# Fitting a minibinder to an ArsR-family regulator

The target is an ArsR-family transcriptional regulator from Bacillota, or possibly one domain of it.

Target sequence: MDTIKSNENFKCRYFRIQKDVVKKVRARLPSDDEFASLIELFKVFTDEIKLKIIYVLFDSEVCLCELSELLTINEDEVIRQLKELERLGVVKHKHKEDMACYYLANNHIQHILVEGCIHKSHTD

Its site is mostly helical, comprising Tyr55, Phe58, neighboring loop residue Asp59, and the stretch from Asn107 to the terminal Asp124. The binder has 63 residues and meets the site with two helices and their flanking loops.

Starting binder: SPNMTPKQQRHKNMAIDMLERMLAATKRKLKRAIENGDPEGEVRRLQAYVRQLEAKLAEVKAM

The predicted pose of the binder on its target:
Amino acid sequence: MDTIKSNENFKCRYFRIQKDVVKKVRARLPSDDEFASLIELFKVFTDEIKLKIIYVLFDSEVCLCELSELLTINEDEVIRQLKELERLGVVKHKHKEDMACYYLANNHIQHILVEGCIHKSHTD
Amino acid sequence: SPNMTPKQQRHKNMAIDMLERMLAATKRKLKRAIENGDPEGEVRRLQAYVRQLEAKLAEVKAM
């Protein structure tokens, strides 16, 4: 192991002194699988189409044909997007007169978007 | 904040709009729950959520 490196000293000023902090924090870290699960959910919020669907559904149920028209996306693509959101527990559907109509599964998704906008209002 | 950039203000306005839509929808659900004679626990849950959203909306508007 090469230790000459003043560059490597830039990584940590107090090489041994913080071991108790590191040990304590490491013991509290979630597993990689727990992080992966959260990452999968948060990817929803980095996808423009999924964000638009969530925004449209904020206060109402919207049926498949209406979503296709509102988003200007063909029904097959909208169905694909909605099935992914449903798999993640973001939306649910019900049938109205043989049409699938979608709504947000719970209020958590709405609050995540609200808090995101509040954050952006404080930052650049 | 009096020195918000236009972009920051637009995001604040978006948050306000979303909260107002959530509040209006929750009030409609509450009205229906009362009219339908839904369980007292569900009515109280909706009432509490209305108050939560009203408080949050006031907080954001005051930013």

All structures and binding outcomes here are computational predictions, evaluated in silico rather than measured. Each variant is built on the baseline, the best design so far, and compared with it. Edits always refer to the binder.

## 1. What does His11→Phe do?

The calculation favors it, making it the new baseline. Like histidine, Phe11 in the first helix rests against target Lys120 and Ser121, but it also reaches Cys117. A nonpolar ring probably suits this surface better, even though binder Met14 loses contact with target Tyr55.

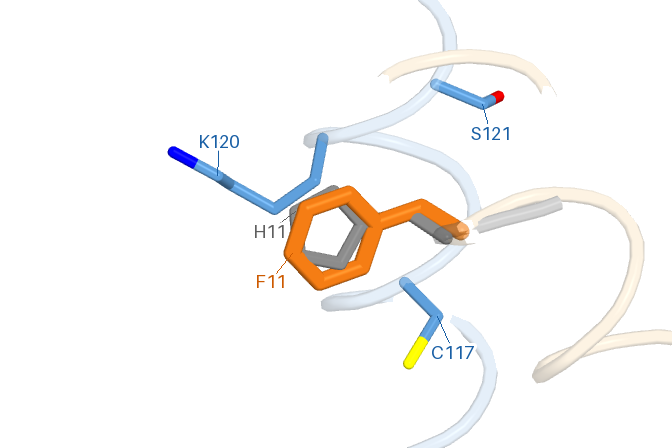
His11→Phe beside target Cys117, Lys120 and Ser121, with the old side chain gray, the new one orange and target residues blue. Throughout, dashed lines are the polar contacts of just the one model drawn; only those that persist from model to model count as bonds in the text.

## 2. How does Leu19→Phe fare?

It is disfavored. This first-helix position keeps target Val114 and adds Ile118, while binder Arg21 gains a hydrogen bond to target Tyr55. Those gains do not explain the result; the rigid ring may fit less comfortably than leucine.

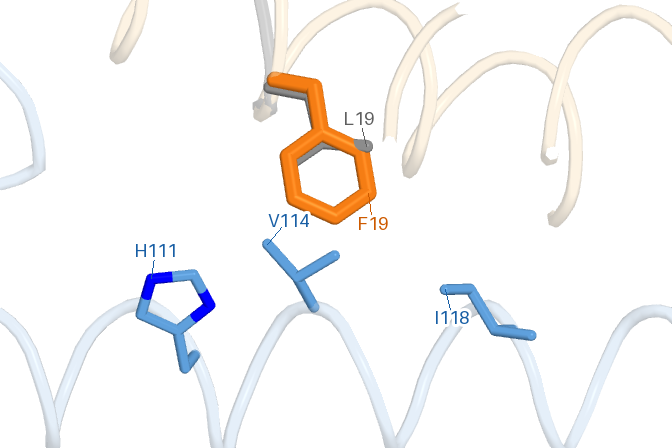
Leu19→Phe with target His111, Val114 and Ile118.

## 3. What comes of Ala15→Ser + Arg21→Gln?

The calculation disfavors this first-helix pair. Gln21 still touches target Asp59 but loses arginine's salt bridge to it and hydrogen bond to the Tyr55 backbone. Ser15, like alanine, only grazes target Val114, Cys117 and Ile118. Either the lost positive charge or a hydroxyl beside nonpolar groups could be responsible.

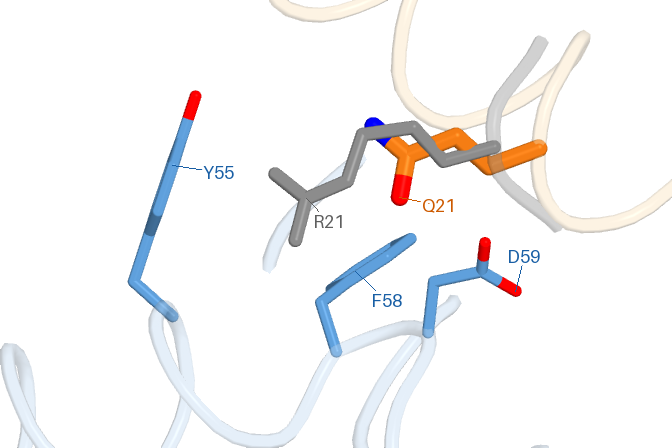
Arg21→Gln with target Tyr55, Phe58 and Asp59.

## 4. Does Lys12→His + Met63→Leu matter?

The result is essentially unchanged, and the baseline stays. Position 12 barely reaches target Ser121 either way. At the binder's tail, Leu63 loosens methionine's contact with target Ile118 and His122, and binder Arg21 loses its hydrogen bond to the target's Tyr55 backbone. These contacts appear dispensable here.

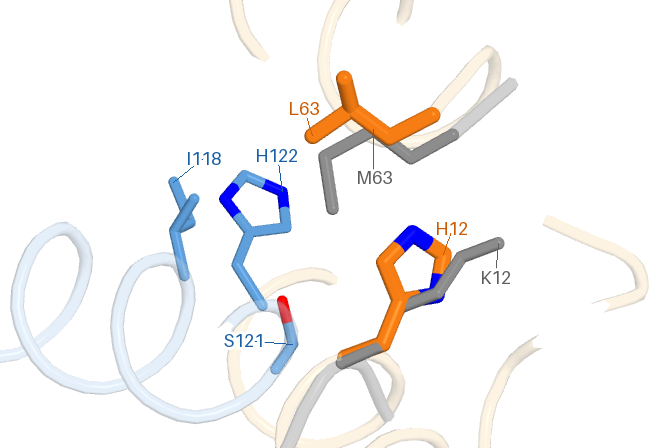
Met63→Leu and Lys12→His with target Ile118, Ser121 and His122.

## 5. What happens with Leu19→Tyr + Leu53→Met?

This variant is strongly disfavored. Tyr19 still meets target Val114, while position 53, in the second helix, loses its faint contact with target His111. Binder Tyr49 gains a hydrogen bond to target Asn107. Another ring at 19 suggests poor fit again, but Met53 may share the blame.

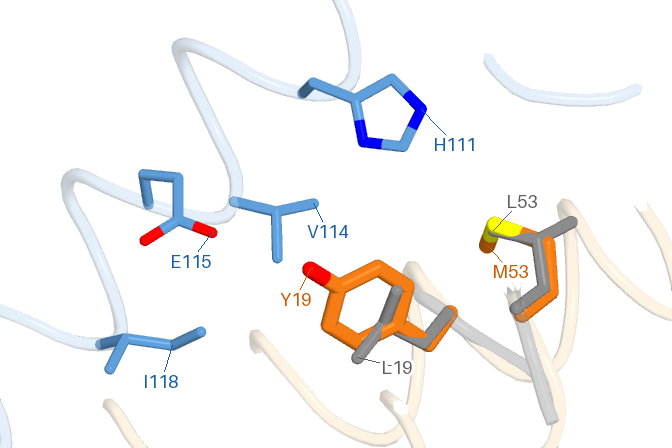
Leu19→Tyr and Leu53→Met with target His111, Val114, Glu115 and Ile118.

## 6. What about Met18→Ser?

The edit is disfavored by the calculation. From the first helix, Met18 spans a hydrophobic patch of target Tyr55, Phe58, Leu113, Val114 and Cys117. Short, polar serine keeps only Phe58, and binder Phe11 also loses target Cys117. Leaving this patch uncovered is the likely cost.

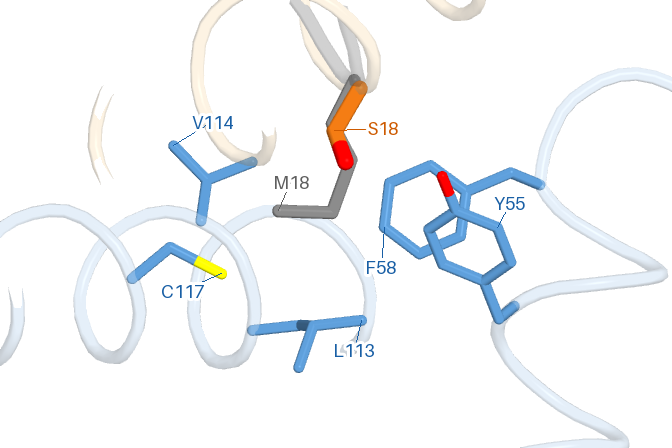
Met18→Ser with target Tyr55, Phe58, Leu113, Val114 and Cys117.

## 7. Where does Gln8→Met + Met14→Gln + Arg21→Glu lead?

These first-helix edits are disfavored together. Met8 extends beyond target Ser121 to His122 and Asp124, and Gln14 trades contact with target Cys117 for a hydrogen bond to Tyr55. Glu21 gives up arginine's polar bonds and puts negative charge beside target Asp59. Repulsion is a plausible cause, though untested alone.

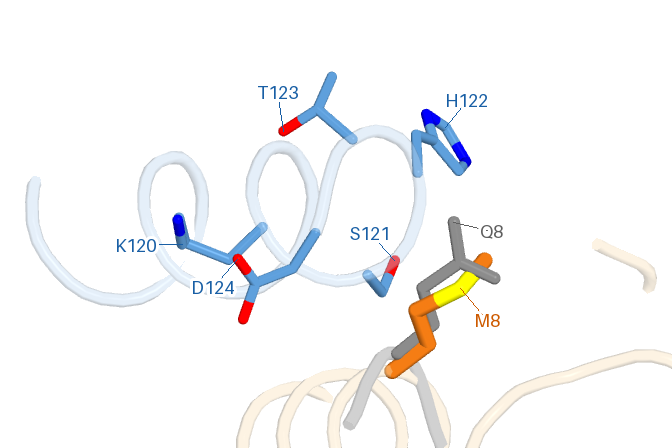
Gln8→Met with target Lys120, Ser121, His122, Thr123 and Asp124.

## 8. How is Met22→Leu + Tyr49→Trp + Leu53→Ala judged?

The calculation comes down heavily against it. Leu22 in the first helix keeps target Gln110 and His111 but loses Phe58. Trp49 in the second lies against target Asn107, His108 and His111, without tyrosine's hydrogen bond to His111. Ala53 still skims His111. New contacts elsewhere, including binder Thr26 with target Asn107, apparently cannot compensate, and no edit can be singled out.

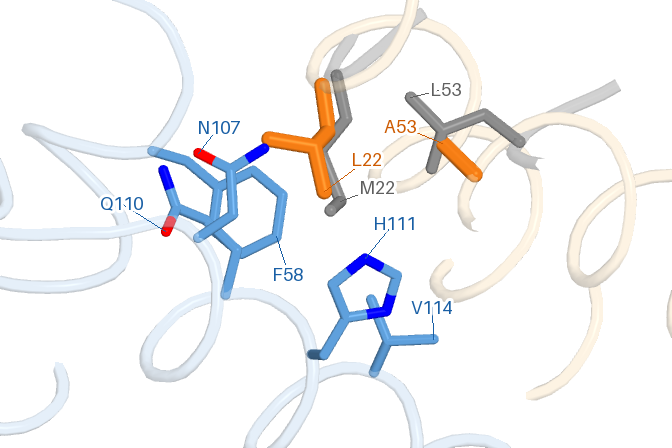
Met22→Leu and Leu53→Ala with target Phe58, Asn107, Gln110, His111 and Val114.

## 9. What follows from Gln8→Ala + Arg21→Lys?

The pair is favored, and both edits enter the baseline. Ala8 keeps target Ser121 and adds Asp124, which binder Thr5 now touches and hydrogen-bonds through the target backbone. A small residue may let the target's tail approach. Lys21 remains against target Asp59 without arginine's salt bridge or hydrogen bond, so those bonds seem optional, although positive charge may still help.

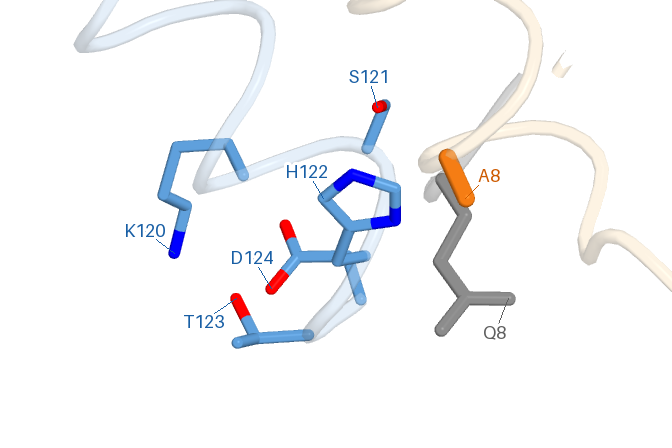
Gln8→Ala with target Lys120, Ser121, His122, Thr123 and Asp124.

## 10. What is the effect of Phe11→Ala + Tyr49→Leu?

It is disfavored by a wide margin. Ala11 keeps target Lys120 and Ser121 but falls short of Cys117. Leu49 scarcely meets target Asn107 and cannot hydrogen-bond to His111. Binder Met14 regains target Tyr55, which seems little recompense for removing both rings.

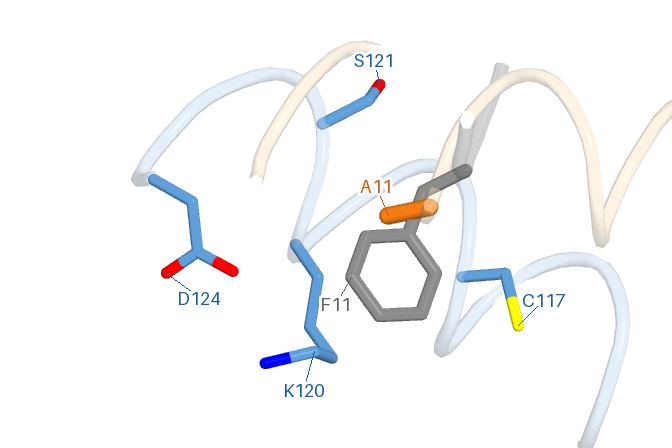
Phe11→Ala with target Cys117, Lys120, Ser121 and Asp124.

## 11. How does Ala8→Arg + Lys12→Arg + Val60→Ala compare?

The calculation disfavors it. Arg8 adds target His122, but binder Met4 and Thr5 lose their contacts with target Ser121 and Asp124, perhaps displaced by its bulk. Arg12 remains peripheral. In the second helix, Ala60 gives up valine's hydrophobic contact with target Ile118, another possible cost.

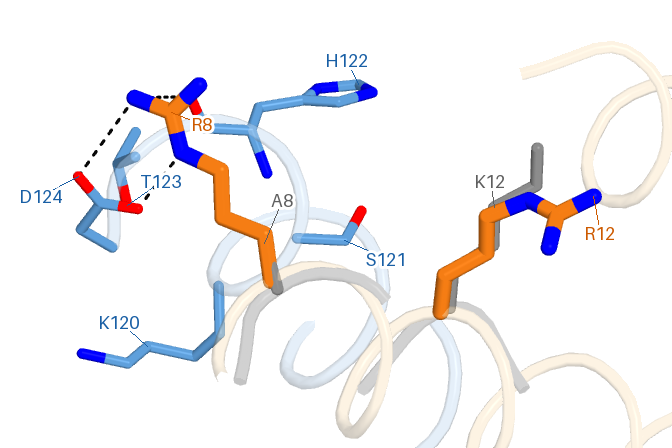
Ala8→Arg and Lys12→Arg with target Lys120, Ser121, His122, Thr123 and Asp124.

## 12. And Phe11→Trp + Tyr49→Met?

This variant is neither favored nor disfavored, so the baseline holds. Trp11 keeps phenylalanine's partners and adds a hydrogen bond to target Asp124. Met49 loses target His111 and barely meets Asn107, while binder Met4, Lys7 and Ala8 shed contacts with the target's tail. Gains may cancel losses, or the ring at 11 may matter more than Tyr49.

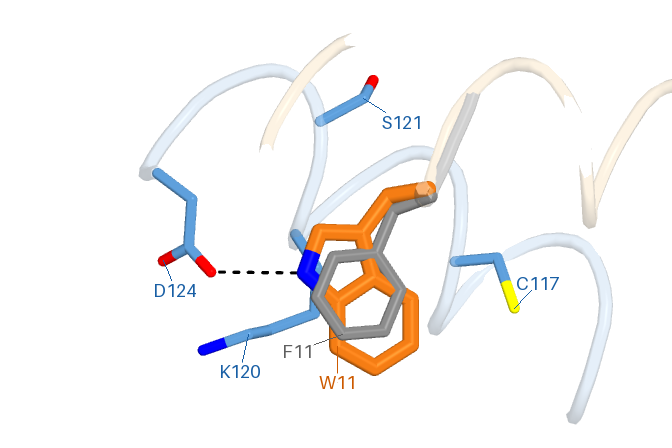
Phe11→Trp with target Cys117, Lys120, Ser121 and Asp124.

## 13. What does Ala15→Leu bring?

It is sharply disfavored, and the binder can no longer be placed reliably. Alanine only brushes target Val114, Cys117 and Ile118, but light contact need not mean spare room. Leucine probably crowds the facing helices apart.

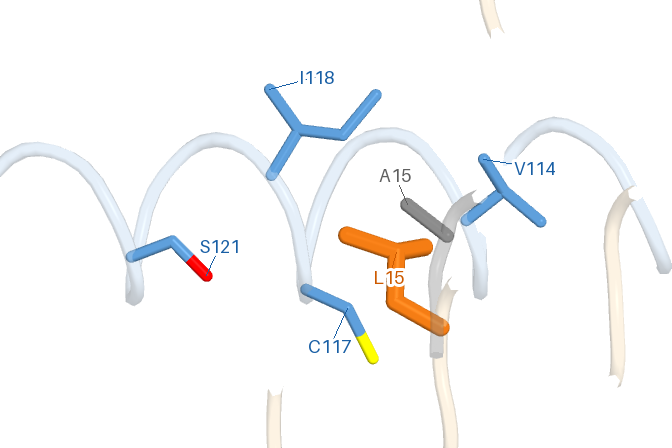
Ala15→Leu with target Val114, Cys117, Ile118 and Ser121.

## 14. How does Met4→Arg + Met22→Ile + Met63→Gln turn out?

The calculation favors the combination, which becomes the baseline. In the opening loop, Arg4 replaces methionine's packing with a hydrogen bond to the target's Ser121 backbone. Gln63 loses target Ile118 but hydrogen-bonds to His122. Ile22 keeps target Phe58 and Gln110 while releasing His111, and binder Lys7 gains a salt bridge to target Asp124. Polar partners may suit the target's exposed tail, though no edit earns individual credit.

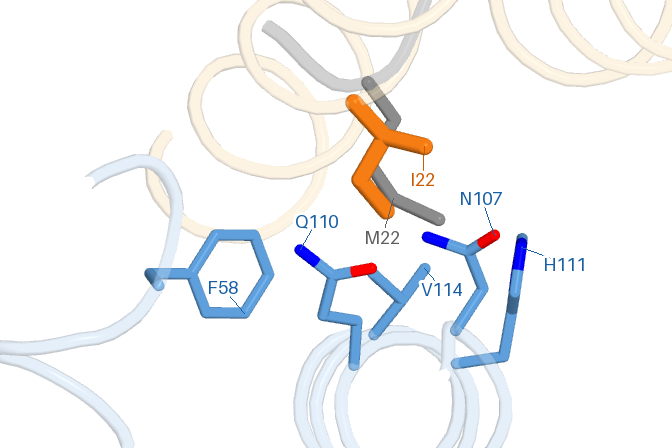
Met22→Ile with target Phe58, Asn107, Gln110, His111 and Val114.

## 15. What results from Leu19→Pro + Lys21→Glu + Leu53→Gln?

The variant is strongly disfavored, with no trustworthy arrangement from which to read contacts. Proline could disrupt the first helix where leucine met target Val114, glutamate could repel target Asp59, and Gln53 makes a hydrophobic position near target His111 polar.

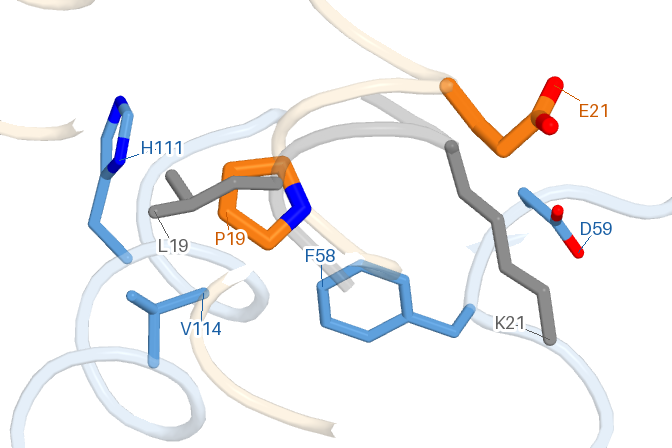
Leu19→Pro and Lys21→Glu with target Phe58, Asp59, His111 and Val114.

## 16. What does Phe11→Glu + Leu19→Asp + Val60→Leu give?

This set is heavily disfavored, and its placement is uncertain. Acids replace the hydrophobic side chains that covered target Cys117 and Val114, and burying charge there would probably be costly. The effect of Leu60, where valine met target Ile118, cannot be separated out.

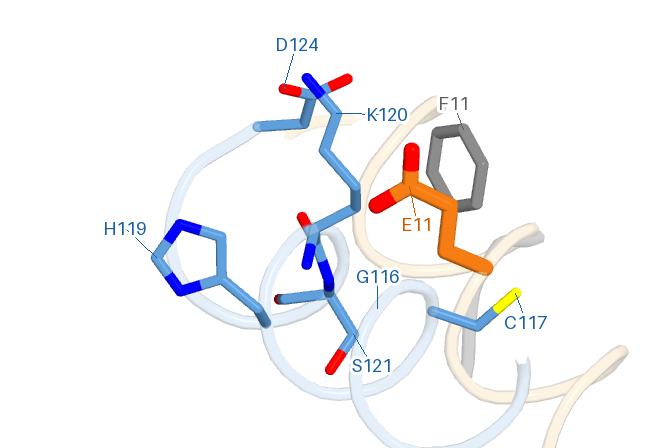
Phe11→Glu laid onto the baseline's pose, with target Cys117, Lys120, Ser121 and Asp124.

## What does this target want from a binder?

The best design is variant 14, carrying Met4→Arg + Gln8→Ala + His11→Phe + Arg21→Lys + Met22→Ile + Met63→Gln. The calculation favors it far above the start and predicts its interface confidently.

Final binder: SPNRTPKAQRFKNMAIDMLEKILAATKRKLKRAIENGDPEGEVRRLQAYVRQLEAKLAEVKAQ

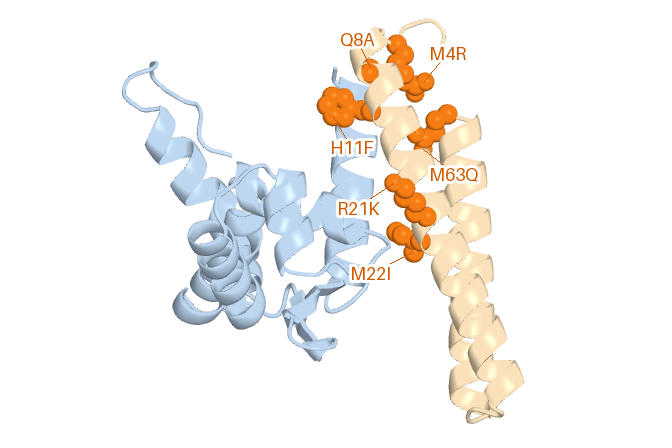
The final complex, target pale blue and binder pale orange, with changed side chains as orange spheres.

The predictions favor a hydrophobic center on the binder's first helix: a nonpolar ring at 11 reaching target Cys117, long Met18 across the patch around target Phe58, leucine at 19 against target Val114, and tiny alanine at 15. Single edits support these choices.

Evidence for the rim comes from combined edits and is less certain. It points to a small residue at binder position 8, positive charge at 21 beside target Asp59, contact from 22 to target Phe58, and hydrogen-bonding side chains at 4 and 63 for the target's tail. The second helix retains Tyr49 at target His111, Val60 at target Ile118, and an untested salt bridge from Lys56 to target Glu115.

The predictions argue against bulk at binder position 15, rings or proline at 19, a short polar residue at 18, and acids at 11, 19 or 21. Extra contacts alone do not ensure better predicted binding.